# Designing a minibinder against a putative pre-16S rRNA nuclease from Betaproteobacteria

Target sequence: MVLLPRPDWPLPQQGYALGFDFGEQRLGVAGGDLGLALATPLTVIDSAVNDTRFARIAELIAEWQPVWLVVGQPAYPDGQAHPVAALARKFGQRLSGRFNLPVAWVDESYTSNIASQLLHEQHARPRRQKGRLDQLAAQQILQAFFDHYPPIVPPSGSDKEPNHAVSG

Starting binder: HRRRRRRRRRELMRTAMKIKYRLRELSQDIRENGDDDDDEEVLRILERLEKKVDTILDEIRQEEEEDQ

Predicted starting complex, target first:
């Protein structure tokens, strides 16, 4: 996992984090504390409209006072680019610009056996019922962040996108 | 050192209790407003997570007693 480019700040080592499973129609949201090292599902933001999404995210930030924001990058199991990945990357950049918090990028290939099983079951089920599964996907993303903490910090002065594929 | 450790422990305990409260709220909302077979699997996962929070709380309480 990789930190999005930002000013040279100390990497937060304690405190709460919010994790996001980005989708075009819904955002899955999870929360947890680095010191507890346990991610839990929190909510789903059921809107495709950016203004609505960021208003809801601002409310969560006010409530939980996180020191980290975490965004999953969708990937196919074989490492091929996922169609939504560019949109998820843009979402993470907007978070960083809007809220002045460090944003970590988690490749969803890091999510464990339970996440893989849930994703397989999600494909076998009606798509209309995915909001609750989105929260669980966000929980798996945030748990992967805790399990692989700290994120890789890209070299200073690099304008290139960071390498998201960190071999576990 | 002891004063800082106690303050951090109290902060973690408050956060864990808040997480537990939110897990209970989510579970209750699903029970009251859910009508989907997938809700049962979600409830099982939430119960497992709540048990993990309880274990964490027990560990924090034990550390507090050892520091007394």
């Amino acid at each position: 996992m990789v930190l999005l480019p930002r000013p040279d700040w100390p990497l937060p080592q304690q405190g709460y984090a919010l994790g996001f499973d980005f989708g075009e129609q819904r955002l899955g949201v999870a929360g947890g504390d680095l010191g507890l090292a346990l991610a839990t599902p929190l909510t789903v933001i059921d809107s495709a409209v950016n203004d609505t999404r960021f208003a809801r995210i601002a409310e969560l930030i006010a409530e939980w006072q996180p020191v980290w924001l975490v965004v999953g990058q969708p990937a196919y199991p074989d490492g091929q680019a996922h169609p939504v990945a560019a949109l998820a990357r843009k979402f993470g950049q907007r978070l960083s610009g809007r809220f002045n918090l460090p944003v970590a990028w988690v490749d969803e290939s890091y999510t464990s056996n339970i996440a893989s099983q849930l994703l397989h079951e999600q494909h076998a089920r009606p798509r209309r019922q995915k909001g609750r599964l989105d929260q669980l996907a966000a929980q798996q993303i945030l748990q992967a962040f805790f399990d692989h903490y700290p994120p890789i910090v890209p070299p200073s002065g690099s304008d290139k996108e960071p390498n998201h594929a960190v071999s576990g | 050192h002891r004063r800082r450790r106690r303050r951090r422990r109290r902060e973690l305990m408050r956060t864990a209790m808040k997480i537990k409260y939110r897990l209970r709220e989510l579970s209750q909302d699903i029970r009251e407003n859910g009508d989907d077979d997938d809700d049962e699997e979600v409830l099982r996962i939430l119960e497992r997570l709540e048990k993990k929070v309880d274990t964490i709380l027990d560990e924090i309480r034990q550390e507090e007693e050892e520091d007394q």

Every structure and outcome here comes from computational prediction, not from laboratory measurement.

## Along the binder's two helices

Problem: What does Ile45His do in the binder's second helix?

Solution: Predicted binding is far weaker. Histidine keeps isoleucine's contact with target Leu136 and adds a hydrogen bond to target Gln139, but a polar ring is probably a poor partner for leucine.

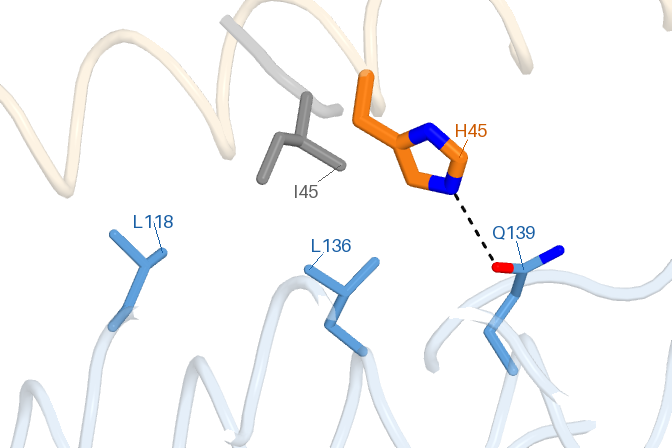
Ile45His near target Leu118, Leu136 and Gln139, with the old side chain gray, the new one orange and target residues blue. Throughout, dashed lines are the polar contacts of just the one model drawn; the text counts only contacts that most of the models share.

Problem: How does Thr15Ser fare in the first helix?

Solution: It is predicted to be very damaging. Threonine rests against target Tyr16, and with its methyl group gone, the binder cannot be placed reliably.

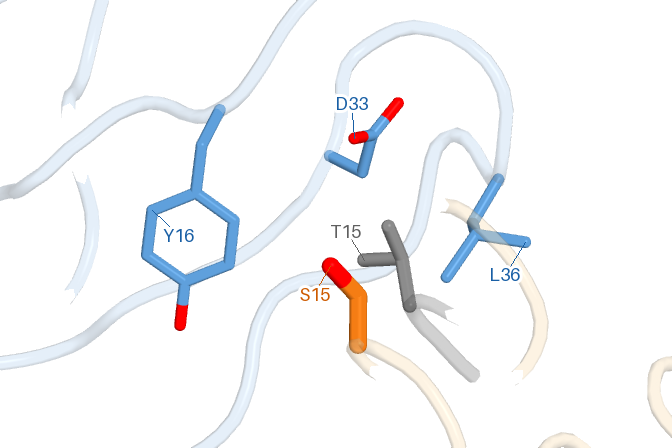
Thr15Ser near target Tyr16, Asp33 and Leu36.

Problem: What follows from Leu49Glu in the second helix?

Solution: The modelled interaction gets much weaker. Leucine lies against target Thr40 and Pro41, where a charge may be hard to bury, though the mutant's placement is too uncertain to tell.

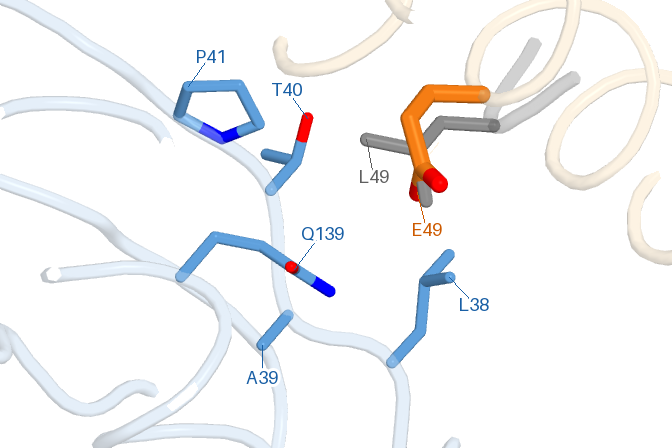
Leu49Glu near target Leu38, Thr40, Pro41 and Gln139.

Problem: And Leu12Glu, in the first helix?

Solution: It is predicted to diminish binding. Leucine covers target Gly35 and Leu36, whereas glutamate reaches only Leu36, suggesting a loss of nonpolar contact.

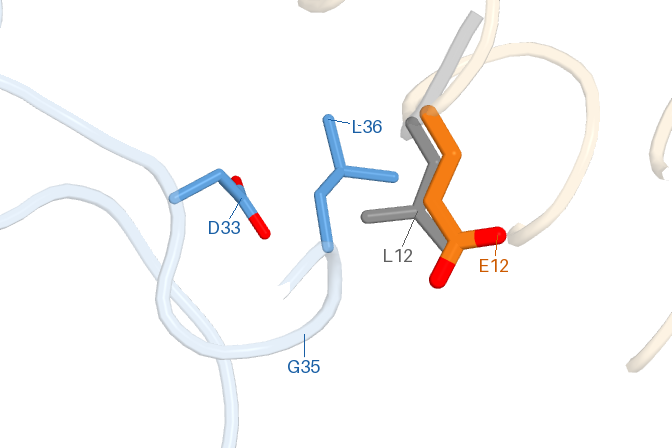
Leu12Glu near target Asp33, Gly35 and Leu36.

Problem: What does Asp39Glu do early in the second helix?

Solution: Predicted binding is much weaker. The longer acid retains the salt bridge to target Arg132 and reaches target Gln129, while binder Asp38 stops packing against target Arg125. These small shifts hardly explain the drop.

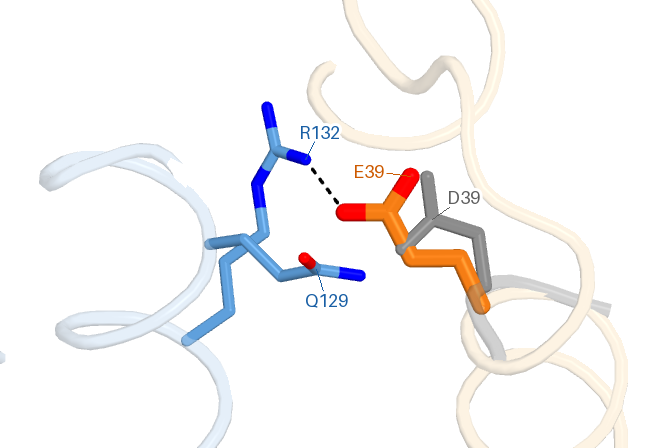
Asp39Glu near target Gln129 and Arg132, with the old binder overlaid on the new pose.

Problem: How do Arg22Tyr and Leu23His fare together in the first helix?

Solution: The pair is predicted to be highly damaging. Arginine forms a salt bridge with target Glu63 and touches target Trp64, while leucine covers target Thr40 and Pro41. The mutant has no dependable placement, and neither mutation can be singled out.

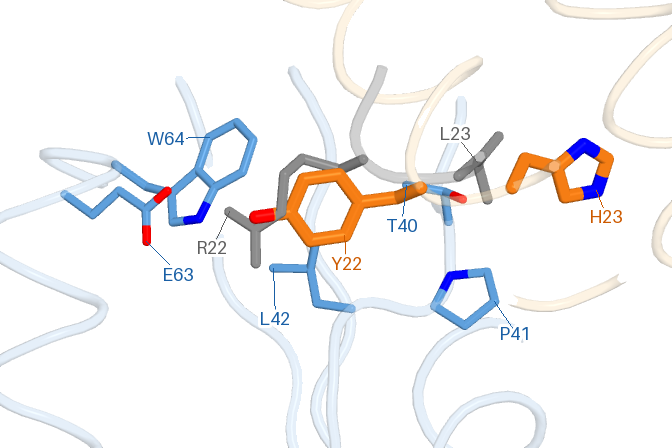
Arg22Tyr and Leu23His near target Thr40, Pro41, Glu63 and Trp64.

## The binder's loop and flanking helices

Problem: What happens with Asp36Thr, in the loop between the helices?

Solution: The modelled interaction gets weaker. Both side chains hydrogen-bond to target Gln129, but binder Asp38 loses its packing against target Arg125. Negative charge may help beside this arginine-rich stretch.

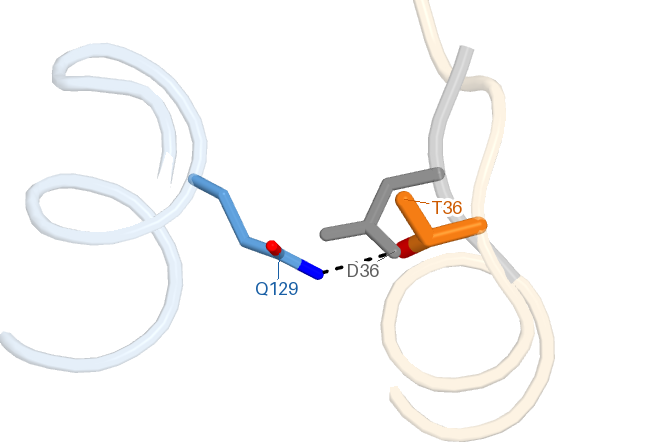
Asp36Thr near target Gln129, with the old binder overlaid on the new pose.

Problem: What about Leu23His with Leu49Glu, one in each helix?

Solution: Predicted binding is far weaker. Both leucines covering target Thr40 and Pro41 give way to polar residues, and no trustworthy arrangement emerges.

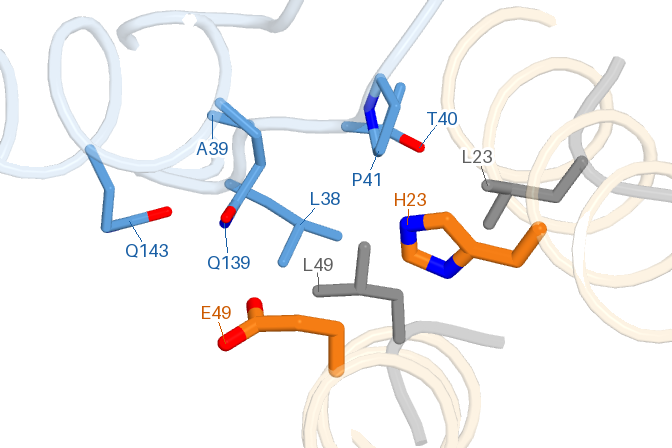
Leu23His and Leu49Glu near target Leu38, Thr40, Pro41 and Gln139.

Problem: How does Thr15Ser combine with Leu49Glu?

Solution: They are predicted to diminish binding sharply. The original residues touch target Tyr16, Thr40 and Pro41. As with either mutation alone, the binder's position becomes uncertain, and the starting design remains the current lead.

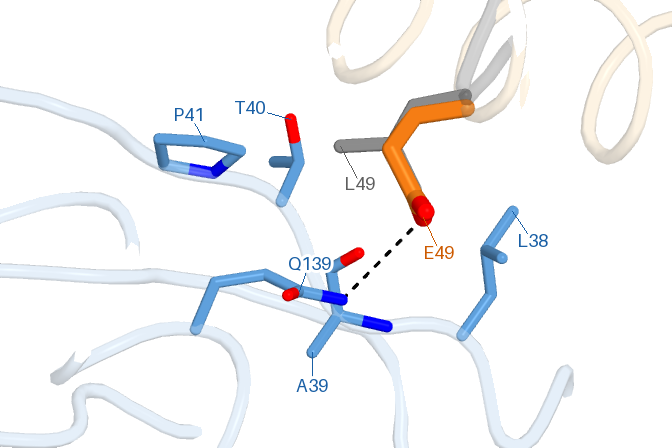
Leu49Glu near target Leu38, Thr40, Pro41 and Gln139.

## The target's helices and strands

Problem: What does Val42Ile do in the second helix?

Solution: It is predicted to be advantageous. Valine touches only target Leu136, while isoleucine also reaches target Arg132 and Leu133, probably filling this largely nonpolar patch better. Nearby, the backbone of binder Asn33 gains a hydrogen bond to target Arg128. This design becomes the current lead.

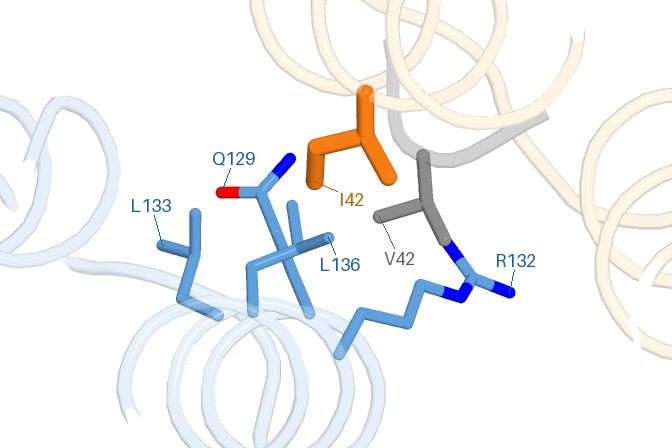
Val42Ile near target Gln129, Arg132, Leu133 and Leu136.

Problem: With Ile42 in place, how do Thr15Ser and Arg22Tyr fare?

Solution: Together they are predicted to boost binding. Threonine only leans on target Tyr16, whereas serine touches and hydrogen-bonds to both Tyr16 and target Asp33. Tyrosine trades arginine's salt bridge with target Glu63 for a hydrogen bond, and spreads its ring over target Thr40, Leu42 and Trp64.

Neither mutation earns the credit alone. Since Thr15Ser is predicted to damage the starting design, its effect seems to depend on its surroundings. Both join Ile42 in the current lead.

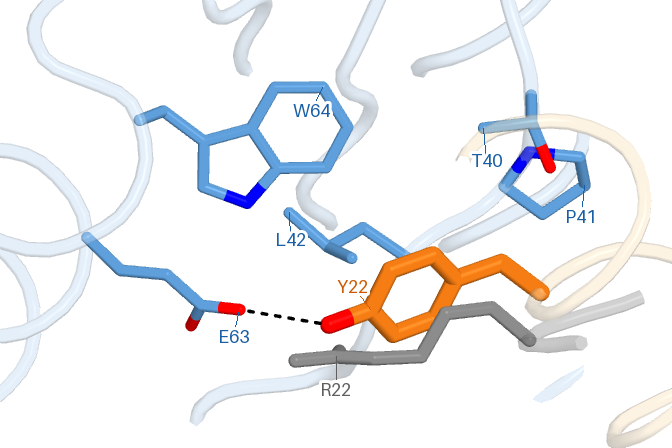
Arg22Tyr near target Thr40, Leu42, Glu63 and Trp64.

Problem: What does Leu12Glu do in this new setting?

Solution: It is predicted to be tolerated, with no clear gain, so it is not kept. Either residue touches only target Leu36. Leucine no longer covers target Gly35 in the current lead, so there may be less to lose.

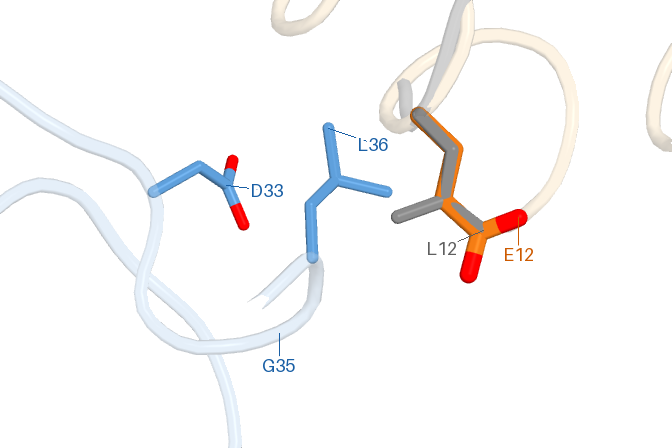
Leu12Glu beside target Asp33, Gly35 and Leu36.

Problem: What follows from Asp29Leu and Ile42Gln, one in each helix?

Solution: The modelled interaction gets far weaker. Leucine gives up aspartate's salt bridge and scarcely reaches target Arg132. Glutamine keeps isoleucine's contacts with target Leu133 and Leu136 but sets a polar amide against them. Binder Ser15 also loses target Tyr16. Either mutation could be responsible.

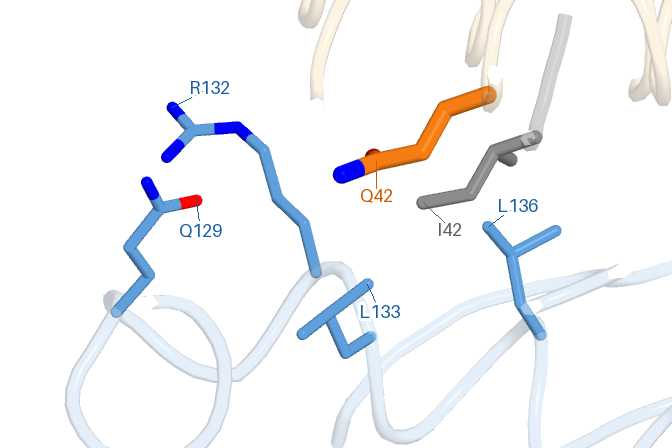
Ile42Gln near target Gln129, Arg132, Leu133 and Leu136.

Problem: How does the current lead respond to Leu12Glu with Leu49Glu?

Solution: Predicted binding is essentially unchanged, and neither is kept. Position 12 still touches target Leu36. Binder Leu49 now lies against target Gln139 instead of Thr40 and Pro41, and glutamate can hydrogen-bond to that amide. The more polar neighbor may explain why the charge is accepted here.

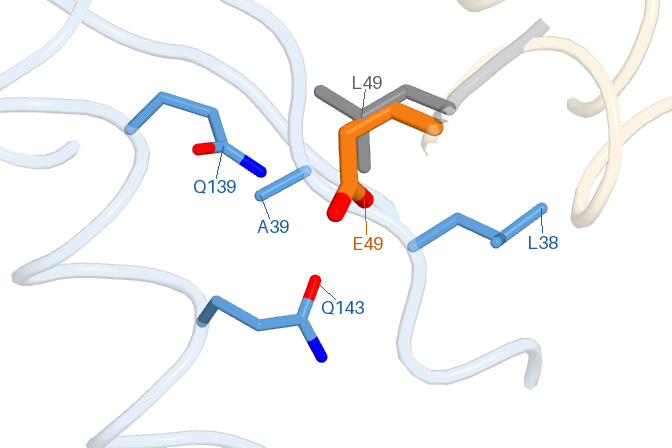
Leu49Glu near target Leu38, Ala39, Gln139 and Gln143.

## The binder's first helix

Problem: What is the effect of Leu26Asp?

Solution: It is predicted to be damaging. Leucine sits on target Pro41, while aspartate instead forms a salt bridge with target Arg132. Binder Ser15 also loses its hydrogen bonds to target Tyr16 and Asp33. The new ion pair apparently cannot repay these losses.

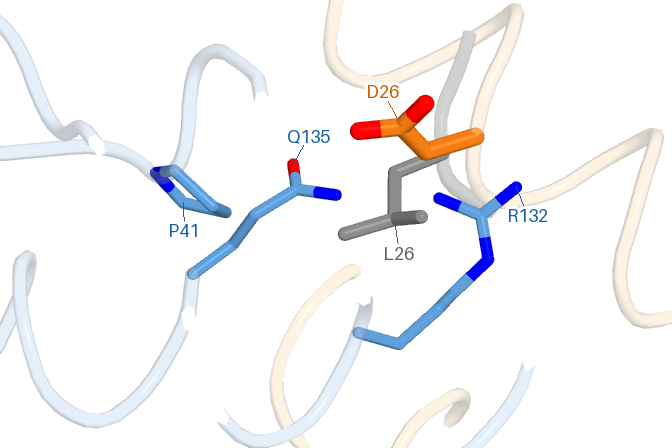
Leu26Asp near target Pro41, Arg132 and Gln135.

Problem: What happens when Leu12Glu accompanies Leu23His?

Solution: Predicted binding is much weaker. Position 12 keeps its contact with target Leu36, but at position 23, leucine's packing against target Thr40 gives way to a backbone hydrogen bond. Because Leu12Glu alone is tolerated in this lead, suspicion falls on histidine or on the combination.

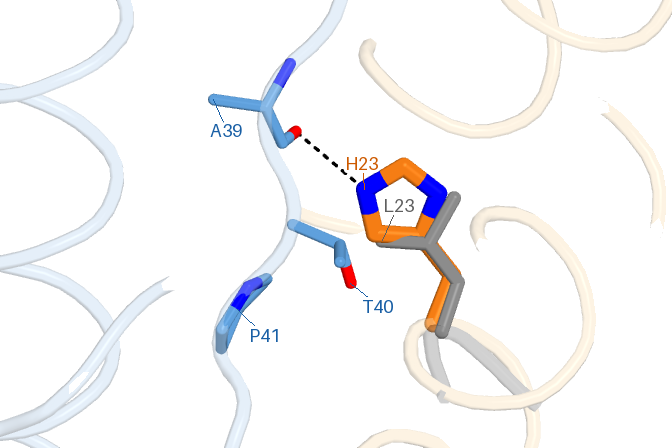
Leu23His near target Ala39, Thr40 and Pro41.

Problem: What does Leu23His do by itself?

Solution: The modelled interaction gets weaker, though less so than with the pair. Histidine only grazes target Thr40, suggesting that leucine's nonpolar contact there matters.

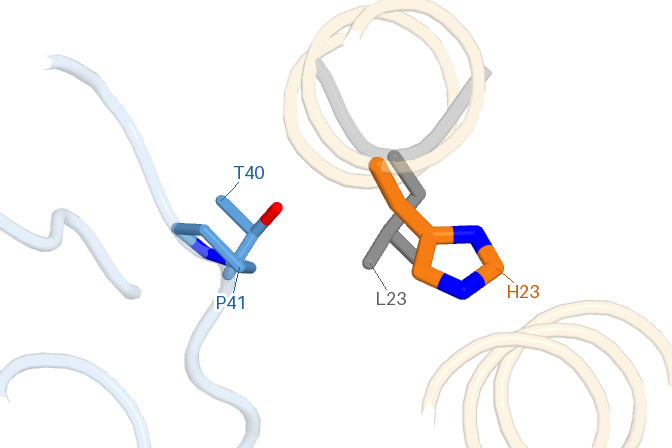
Leu23His near target Thr40 and Pro41.

Problem: How do Arg8Glu and Leu12Gln fare near the binder's amino terminus?

Solution: They are predicted to be tolerated, leaving the current lead in place. Glutamate loses arginine's hydrogen bond to target Gln14 and hardly reaches it, while glutamine touches target Leu36 as leucine does. This end of the helix appears forgiving.

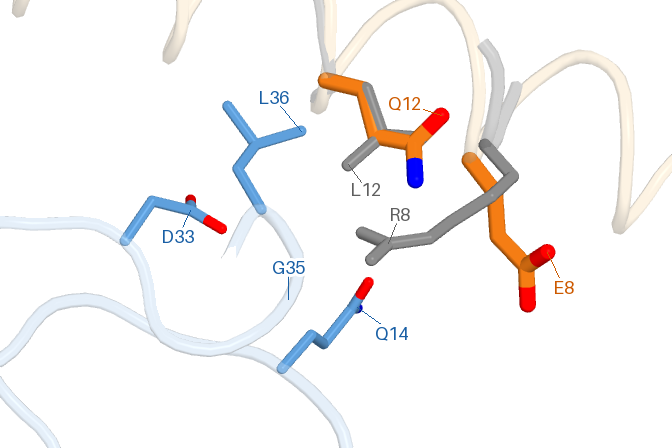
Arg8Glu and Leu12Gln near target Gln14, Asp33, Gly35 and Leu36.

## What the target wants from a binder

The best design carries Thr15Ser, Arg22Tyr and Val42Ile. Its predicted binding is far stronger than the starting design's, and its interface is modelled with confidence.

Final binder: HRRRRRRRRRELMRSAMKIKYYLRELSQDIRENGDDDDDEEILRILERLEKKVDTILDEIRQEEEEDQ

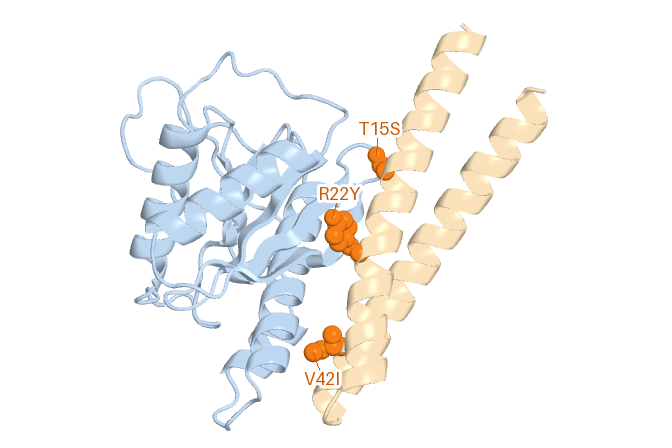
The whole final complex, with the target pale blue, the binder pale orange and side chains that differ from the start as orange spheres.

The predictions favor nonpolar side chains at the heart of the interface: binder Ile42 and Ile45 against target Leu136 and its neighbors, and binder Leu23 and Leu26 against target Thr40 and Pro41. They also favor binder Ser15, hydrogen-bonded to target Tyr16 and Asp33, together with binder Tyr22, which meets target Trp64 and Glu63. That pair is supported only jointly, with Ile42 present.

Near target Gln129 and Arg132, the predictions favor keeping aspartate at binder positions 36 and 39, and possibly 29. Binder positions 8, 12 and 49 accept polar residues in the combinations tried on the final design, although glutamate at 12 or 49 is predicted to harm the starting one.

The mutations to avoid are histidine at binder position 23 or 45, aspartate at 26, threonine at 36, glutamate at 39, and Asp29Leu paired with Ile42Gln. In these models, a new hydrogen bond or salt bridge is no assurance of stronger predicted binding when it costs a well-placed nonpolar side chain.